Client: The site on this target, the Planctomycetota 3-hydroxyacyl-[acyl-carrier-protein] dehydratase FabZ, mixes exposed backbone, hydrophobic side chains and positive charges. How does a 92-residue minibinder meet all three kinds of chemistry?

The target sequence is: MKSLTQEQIKEQIPHRDPFLWLDEVVEMNETSIHAKKLITDDLDVFRGHYPNFPILPGVLQCEAAFQAGAVLIAQILETGTGEVPVVTRLNNVQFRKMVRPGDTLDIEVELTEQLSNAFFLKGKVSVSGKVTVRLEFACSAANPSA

The starting binder is: GAKELINALPEEDRDYLREVYEASKDHPGALFYAAMEYVYLNIGSNFDRLYRESGMSRGTFESNVEELISLFENDLQEEVAELFEEVFEEER

Structure prediction before any mutation:
Amino acid sequence: MKSLTQEQIKEQIPHRDPFLWLDEVVEMNETSIHAKKLITDDLDVFRGHYPNFPILPGVLQCEAAFQAGAVLIAQILETGTGEVPVVTRLNNVQFRKMVRPGDTLDIEVELTEQLSNAFFLKGKVSVSGKVTVRLEFACSAANPSA
Amino acid sequence: GAKELINALPEEDRDYLREVYEASKDHPGALFYAAMEYVYLNIGSNFDRLYRESGMSRGTFESNVEELISLFENDLQEEVAELFEEVFEEER
Repeated sequence: MKSLTQEQIKEQIPHRDPFLWLDEVVEMNETSIHAKKLITDDLDVFRGHYPNFPILPGVLQCEAAFQAGAVLIAQILETGTGEVPVVTRLNNVQFRKMVRPGDTLDIEVELTEQLSNAFFLKGKVSVSGKVTVRLEFACSAANPSA
Repeated sequence: GAKELINALPEEDRDYLREVYEASKDHPGALFYAAMEYVYLNIGSNFDRLYRESGMSRGTFESNVEELISLFENDLQEEVAELFEEVFEEER
């Protein structure tokens, strides 16, 4: 099991502020990852969603899961190839609870199957032990320069 | 219609939509977009499960979903707010 700081996450995936949705990886192995993101009231998204009424959109919780999945897949891809995972399919999305400023996301993603360059994952996002989103998604490794 | 669809959703789905309503009922635009996000993502990615659990014929379920979607496609924010009020204020 290993952990990553945010700077180490940035070495694995290309996402940057204001669209980096992971603060740290608490632990991960070859098939699973547990990451965290503190939802602060100064996030850019809350200027538009919604002024004076901040709620984190469900799609950004999904994005956090996608980024955690990308970190996990990066451990599998060969270093130096330039390949990055791209989400190709989203299934079984279940919104369960709204997320507000002050909440810390616990983002848990598991690789369930790999077929060649296609990766299949399950994700769960929680706040204080209560599930906020469940989802399944697929990624393909792609070289952004190709 | 759309009300019948929402009443037939599983308890966990109705619980989420109730939270959306309670948090957003004074902000019709916020309610509209949060509901639309649920319909497109949750219903759209769980259609067969929700159909099976609804107790409706396939045709009835599809028609009710299309009526709900039409509210969003036609930007009918007041109608969505009235729908949610009808569904969730009766529980209070």

Consultant: We can follow that through trials of substitutions, each compared with the baseline, the best design up to that point. Every structure and effect here comes from computational prediction, not measurement.

Client: What does S45T do in the binder?

Consultant: It is predicted to bind more tightly. In the binder's third helix, S45 rests against target N91 and hydrogen bonds to the backbone of N92 and V93. Threonine keeps these contacts and also packs against V93, probably because it adds a methyl group while retaining the hydroxyl. S45T joins the baseline.

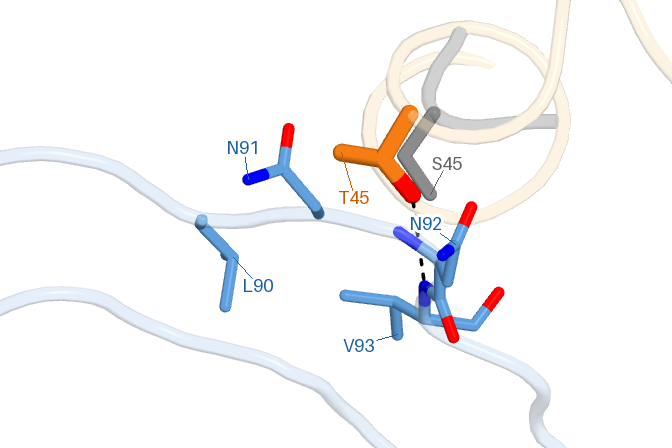
Binder S45T, with the old side chain in gray, the new one in orange, and target L90, N91, N92 and V93 in blue. Throughout, dashed lines are the polar contacts of just the one model drawn; a bond that most other predictions lack is treated as absent in the text.

Client: And Y51A/E86R?

Consultant: Predicted binding is essentially unchanged. Neither position, in the binder's third and fifth helices respectively, has a lasting contact with the target before or after. Binder T45 loses its packing against target V93 at no evident cost, so that contact may not fully explain threonine's advantage. The pair is not kept.

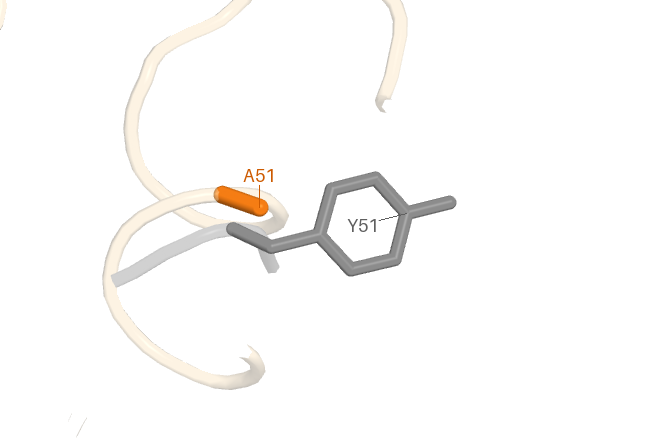
Binder Y51A, with no target residue near enough to be drawn.

Client: What about Y16I?

Consultant: That gives a large predicted loss. From the binder's second helix, Y16 lies against target F95, R96 and K97. With isoleucine, the binder cannot be placed reliably. My inference is that a broad ring covers this stretch in a way that a short, branched side chain cannot.

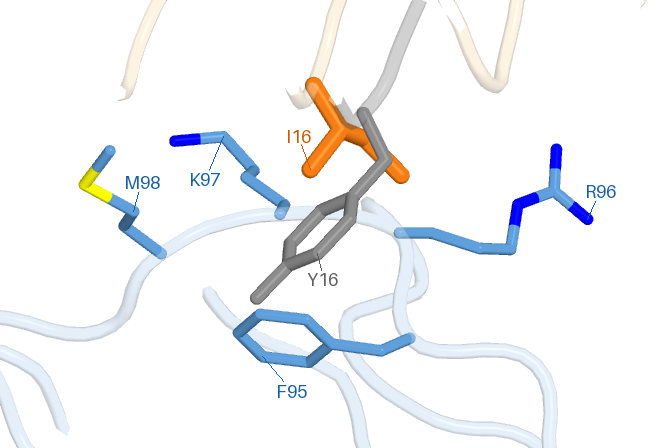
Binder Y16I beside target F95, R96, K97 and M98.

Client: How does E19L fare?

Consultant: It is computed to be unfavorable. E19, also in the second helix, forms a salt bridge with target R100, touches M98 and hydrogen bonds to the M98 backbone. A leucine side chain can make neither polar interaction, which plausibly explains the loss, though the variant's own placement is uncertain.

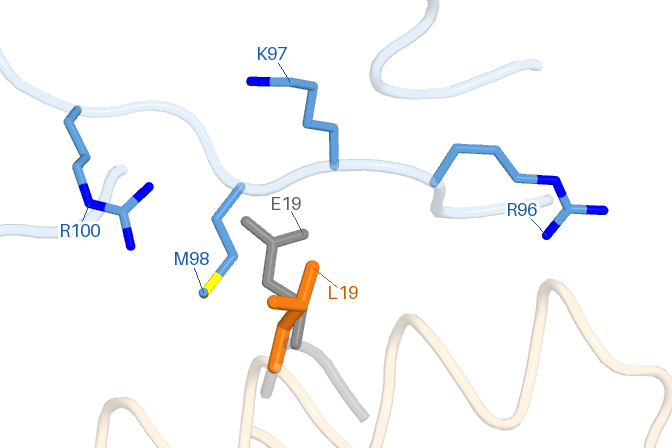
Binder E19L near target R96, K97, M98 and R100.

Client: What happens with N46Q?

Consultant: The variant is predicted to bind much more weakly. N46, in the binder's third helix, sits against target N92 and hydrogen bonds to the backbone of V93. Glutamine yields no dependable model of the complex. It offers the same amide one carbon farther out, which may overshoot the backbone partner.

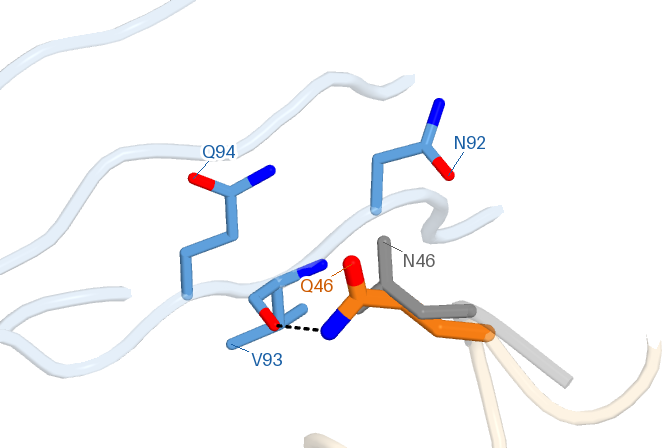
Binder N46Q alongside target N92, V93 and Q94.

Client: And the same substitution at binder position 42, N42Q?

Consultant: A predicted loss, though a smaller one. N42, a helical turn before N46, packs against target Q94 and F95 and hydrogen bonds to the F95 backbone. Glutamine's contacts cannot be assigned with confidence, but its extra length may fit poorly this close to the strand.

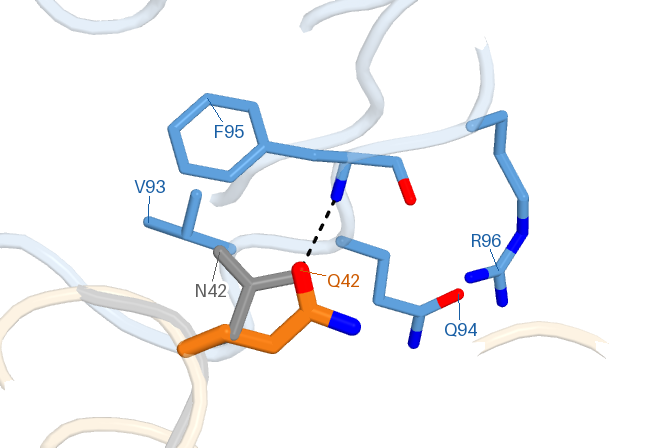
Binder N42Q with target V93, Q94, F95 and R96.

Client: What does N42R give?

Consultant: It is computed to be strongly unfavorable. No convincing bound arrangement remains to replace asparagine's contacts with target Q94 and F95. Arginine is longer still and brings positive charge toward a stretch bearing target R96 and K97, so size and charge could both contribute.

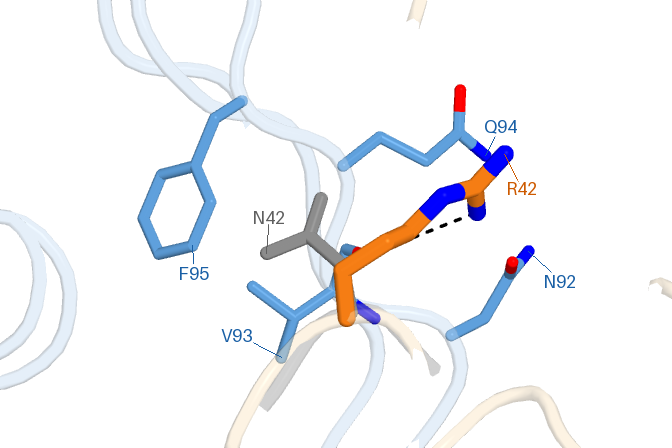
Binder N42R with target N92, V93, Q94 and F95.

Client: How about E12W?

Consultant: Binding is predicted to weaken. E12, in the second helix, both packs against target R96 and forms a salt bridge with it. Tryptophan preserves the packing but not the bridge, and binder D13 loses its own bridge to R96 too. Charge pairing seems more useful here than a large aromatic surface.

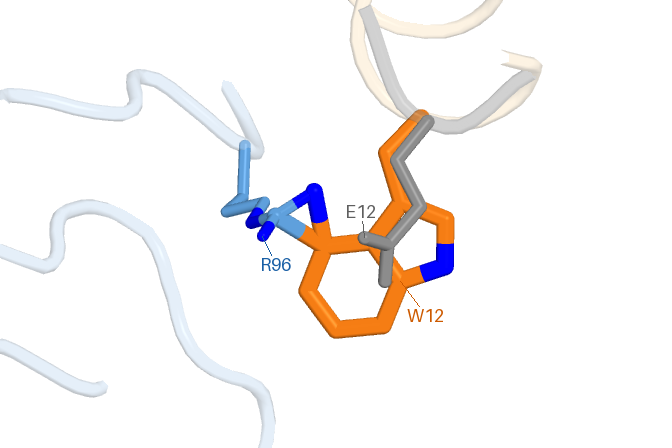
Binder E12W next to target R96.

Client: What comes of E37G/L41K?

Consultant: Together they bring a large predicted loss. Both sit in the third helix. Binder E37 hydrogen bonds to the backbone of target G58 and V59 and packs against them and F95, while binder L41 meets target V59, V93 and F95. The variant has no trustworthy placement. Glycine removes the hydrogen-bonding side chain and lysine brings charge to a hydrophobic patch, but this trial cannot separate their effects.

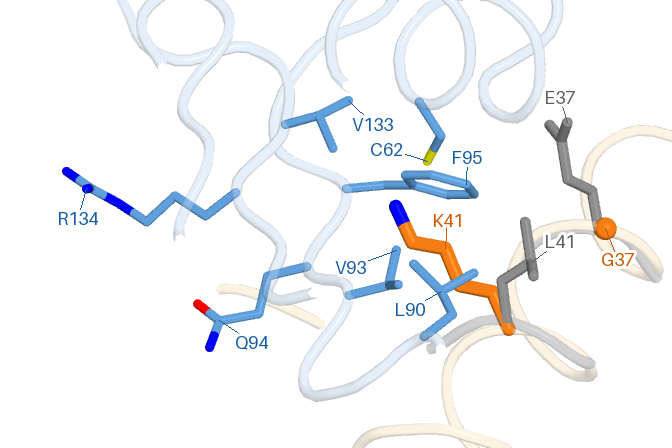
Binder E37G/L41K laid onto the earlier design's pose, with target residues including L90, V93, Q94 and F95.

Client: And N42Q/T45S?

Consultant: This pair is predicted to bind far more weakly. It lengthens the amide facing target Q94 and F95 and removes the threonine methyl near V93, leaving the binding mode unresolved. N42Q alone costs less, which supports the earlier preference for threonine over serine at binder position 45.

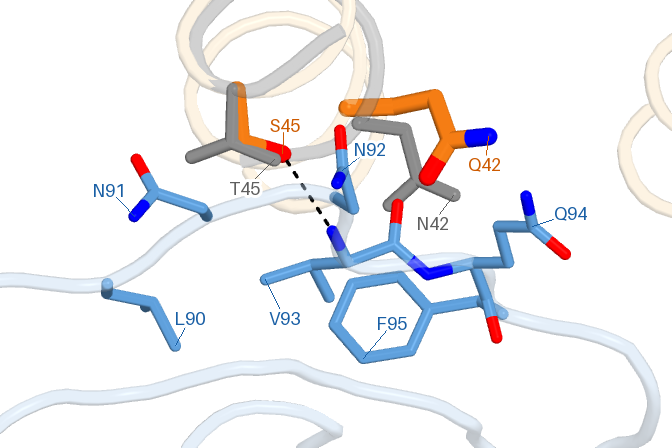
Binder N42Q/T45S along target L90 through F95.

Client: What does L41G do on its own?

Consultant: It causes a large predicted loss. Glycine removes the side chain that nestles among target V59, V93 and F95, and the binder no longer docks convincingly. Lost hydrophobic packing is a likely cause, although glycine may also loosen the helix.

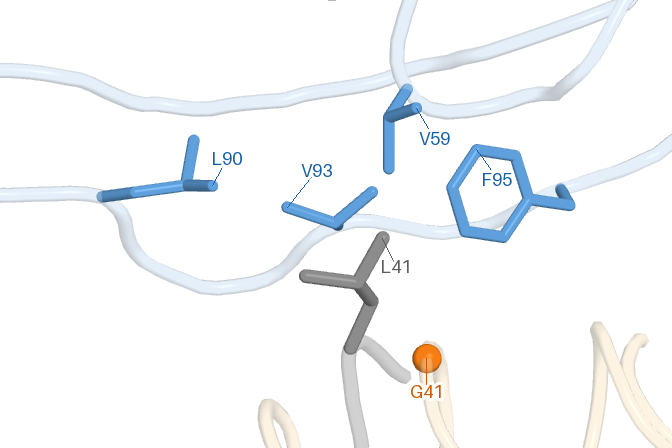
Binder L41G facing target V59, L90, V93 and F95.

Client: How does E37D compare with the baseline?

Consultant: It is computed to be much less favorable. Aspartate keeps the charge but is one carbon shorter, and its contacts cannot be read reliably. I infer that glutamate's reach is needed to meet the backbone of target G58 and V59 while lying against F95. Matching the charge alone appears insufficient.

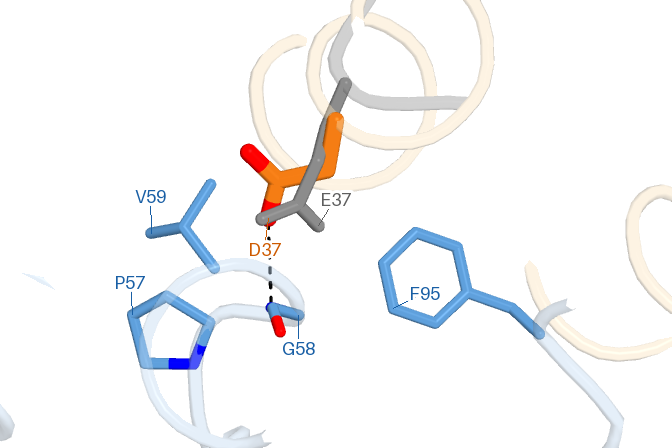
Binder E37D near target P57, G58, V59 and F95.

Client: What about Y16E/H27L?

Consultant: Much weaker binding is predicted. The pair removes the binder's ring against target F95, R96 and K97, along with a loop histidine that touches target F53. No clear bound structure emerges. Y16I makes position 16 a reasonable suspect, but the share due to H27L is unknown.

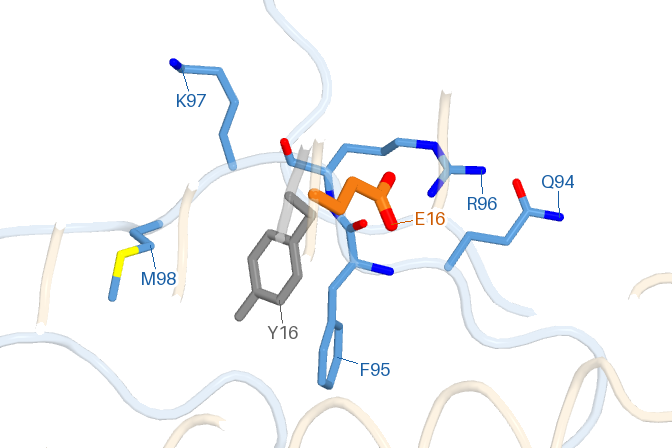
Binder Y16E laid onto the earlier design's pose, beside target Q94 through M98.

Client: And Y16L?

Consultant: The predicted loss is large. Leucine is hydrophobic, yet like isoleucine it leaves the binder without a well-defined position. Neither seems able to stand in for tyrosine against target F95, R96 and K97, which suggests that size and shape matter beyond hydrophobicity.

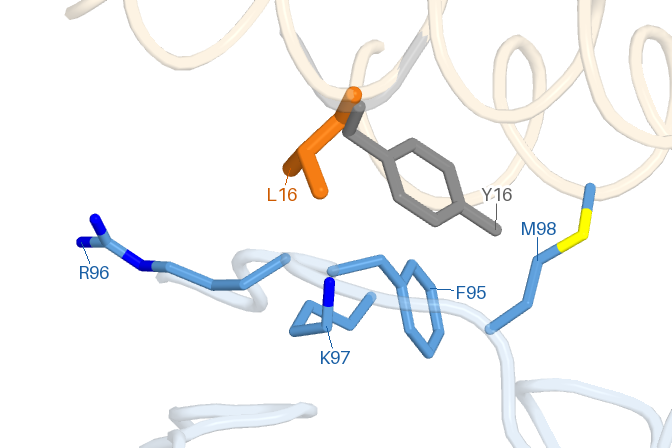
Binder Y16L beside target F95, R96, K97 and M98.

Client: What is the outcome for N42T/E86R?

Consultant: It is computed to be about neutral. Threonine gives up asparagine's contacts with target Q94 and F95 and hydrogen bonds to the V93 backbone instead. Binder position 86 still makes no persistent contact. Set beside glutamine and arginine, this suggests that position 42 suits a short polar side chain, with some freedom in its backbone partner. The baseline stays as it is.

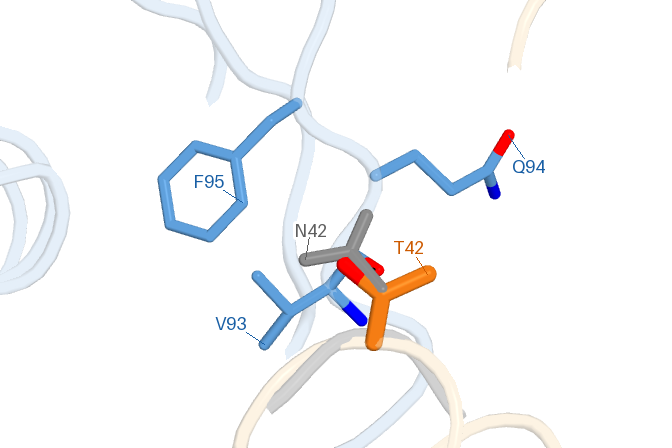
Binder N42T with target V93, Q94 and F95.

Client: How does A23W/A30E turn out?

Consultant: It is strongly unfavorable in the prediction. Binder A23, in the second helix, touches target M98, and binder A30, in the third, sits against target Y50 and F53. The variant cannot be positioned with confidence. Tryptophan may crowd the interface and glutamate may bury a charge against the rings, but neither effect is isolated.

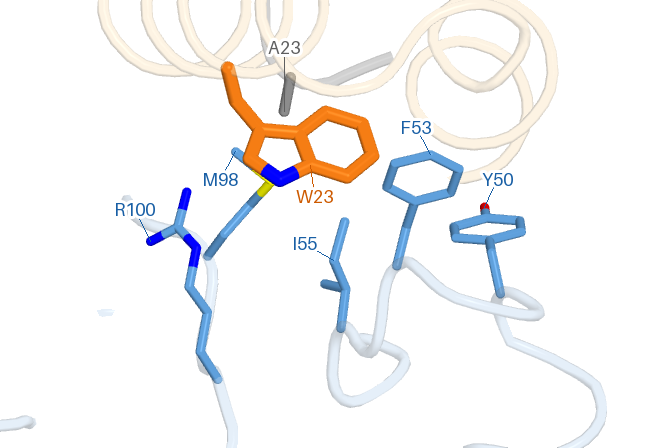
Binder A23W among target Y50, F53, I55, M98 and R100.

Client: What about Y33I?

Consultant: That variant is predicted to bind more weakly. At this third-helix position, tyrosine and isoleucine both only graze target Y50, so the contacts do not explain the loss.

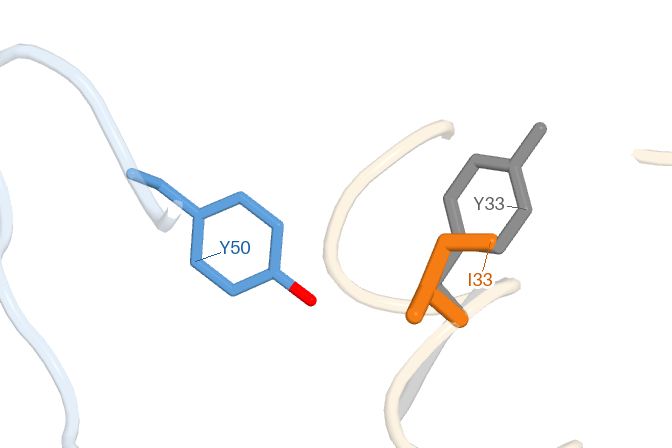
Binder Y33I near target Y50.

Client: And A34F/R49E?

Consultant: That variant is predicted to bind much more tightly. Both positions are in the third helix. Where A34 hardly reaches target Y50, F34 packs against target H49, I55, P57 and M98, and neighboring binder Y33 now meets H49 and P57. Binder R49 only brushes target Q94, and E49 has no stable contact.

Filling a largely hydrophobic patch is the likelier explanation, but the charge reversal could also help near a positive site, and neither substitution appears alone. Both enter the baseline alongside S45T.

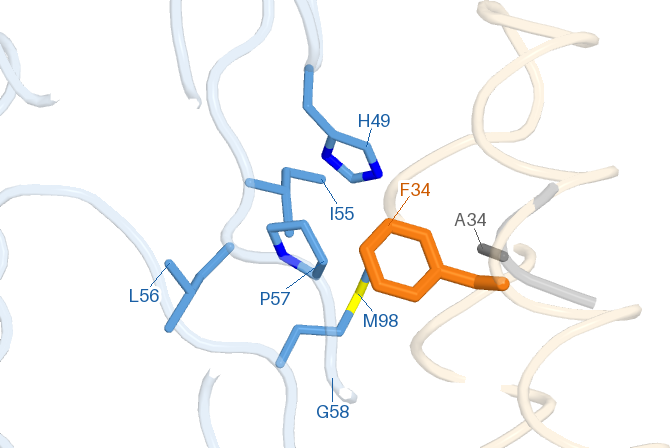
Binder A34F among target H49, I55, L56, P57, G58 and M98.

Client: What does E37Y/T45V do to that baseline?

Consultant: It produces a large predicted loss. Tyrosine puts a bulky ring in place of the carboxylate that meets the backbone of target G58 and V59. Valine keeps threonine's shape but lacks its hydroxyl near target N92 and V93. Either could be responsible, and the modelled complex is too uncertain to show new contacts. Neither is kept.

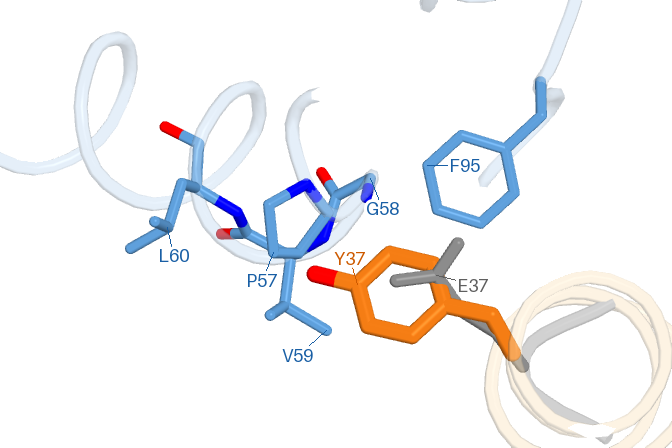
Binder E37Y laid onto the earlier design's pose, near target P57, G58, V59, L60 and F95.

Client: Which design comes out best overall?

Consultant: The one carrying A34F/S45T/R49E. It is predicted to bind far more tightly than the start, and its interface is modelled with confidence.

Its sequence is: GAKELINALPEEDRDYLREVYEASKDHPGALFYFAMEYVYLNIGTNFDELYRESGMSRGTFESNVEELISLFENDLQEEVAELFEEVFEEER

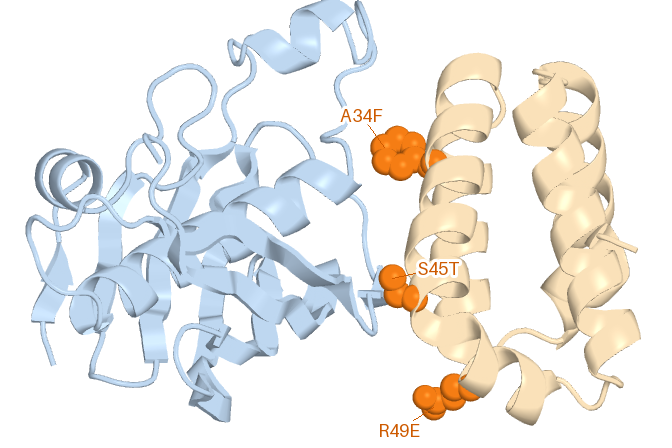
The whole final complex, with the target in pale blue, the binder in pale orange and the side chains that differ from the start as orange spheres.

Client: So what does this target want from a binder?

Consultant: The predictions favor polar side chains of just the length to meet its backbone. On the binder, that means glutamate at 37 for target G58 and V59, and, along target N92 to F95, asparagine or threonine at 42, threonine at 45 and asparagine at 46.

They also favor well-fitted packing: binder Y16 across target F95 to K97, binder L41 against target V93 and F95, and binder F34 among target H49, I55, P57 and M98, though the evidence for F34 comes paired with E49. Tyrosine is preferred to isoleucine at binder position 33. Acidic residues at binder positions 12 and 19 pair with target R96 and R100.

The computed losses argue against lengthening the side chains at binder positions 42 and 46, shortening the acid at 37, making 16 aliphatic, stripping the side chain from 41, or trading the salt bridges for hydrophobic residues. Bulk at 23 combined with charge at 30 is also disfavored. Even a substitution that keeps the functional group can carry a large predicted cost here when it changes the reach by a single carbon.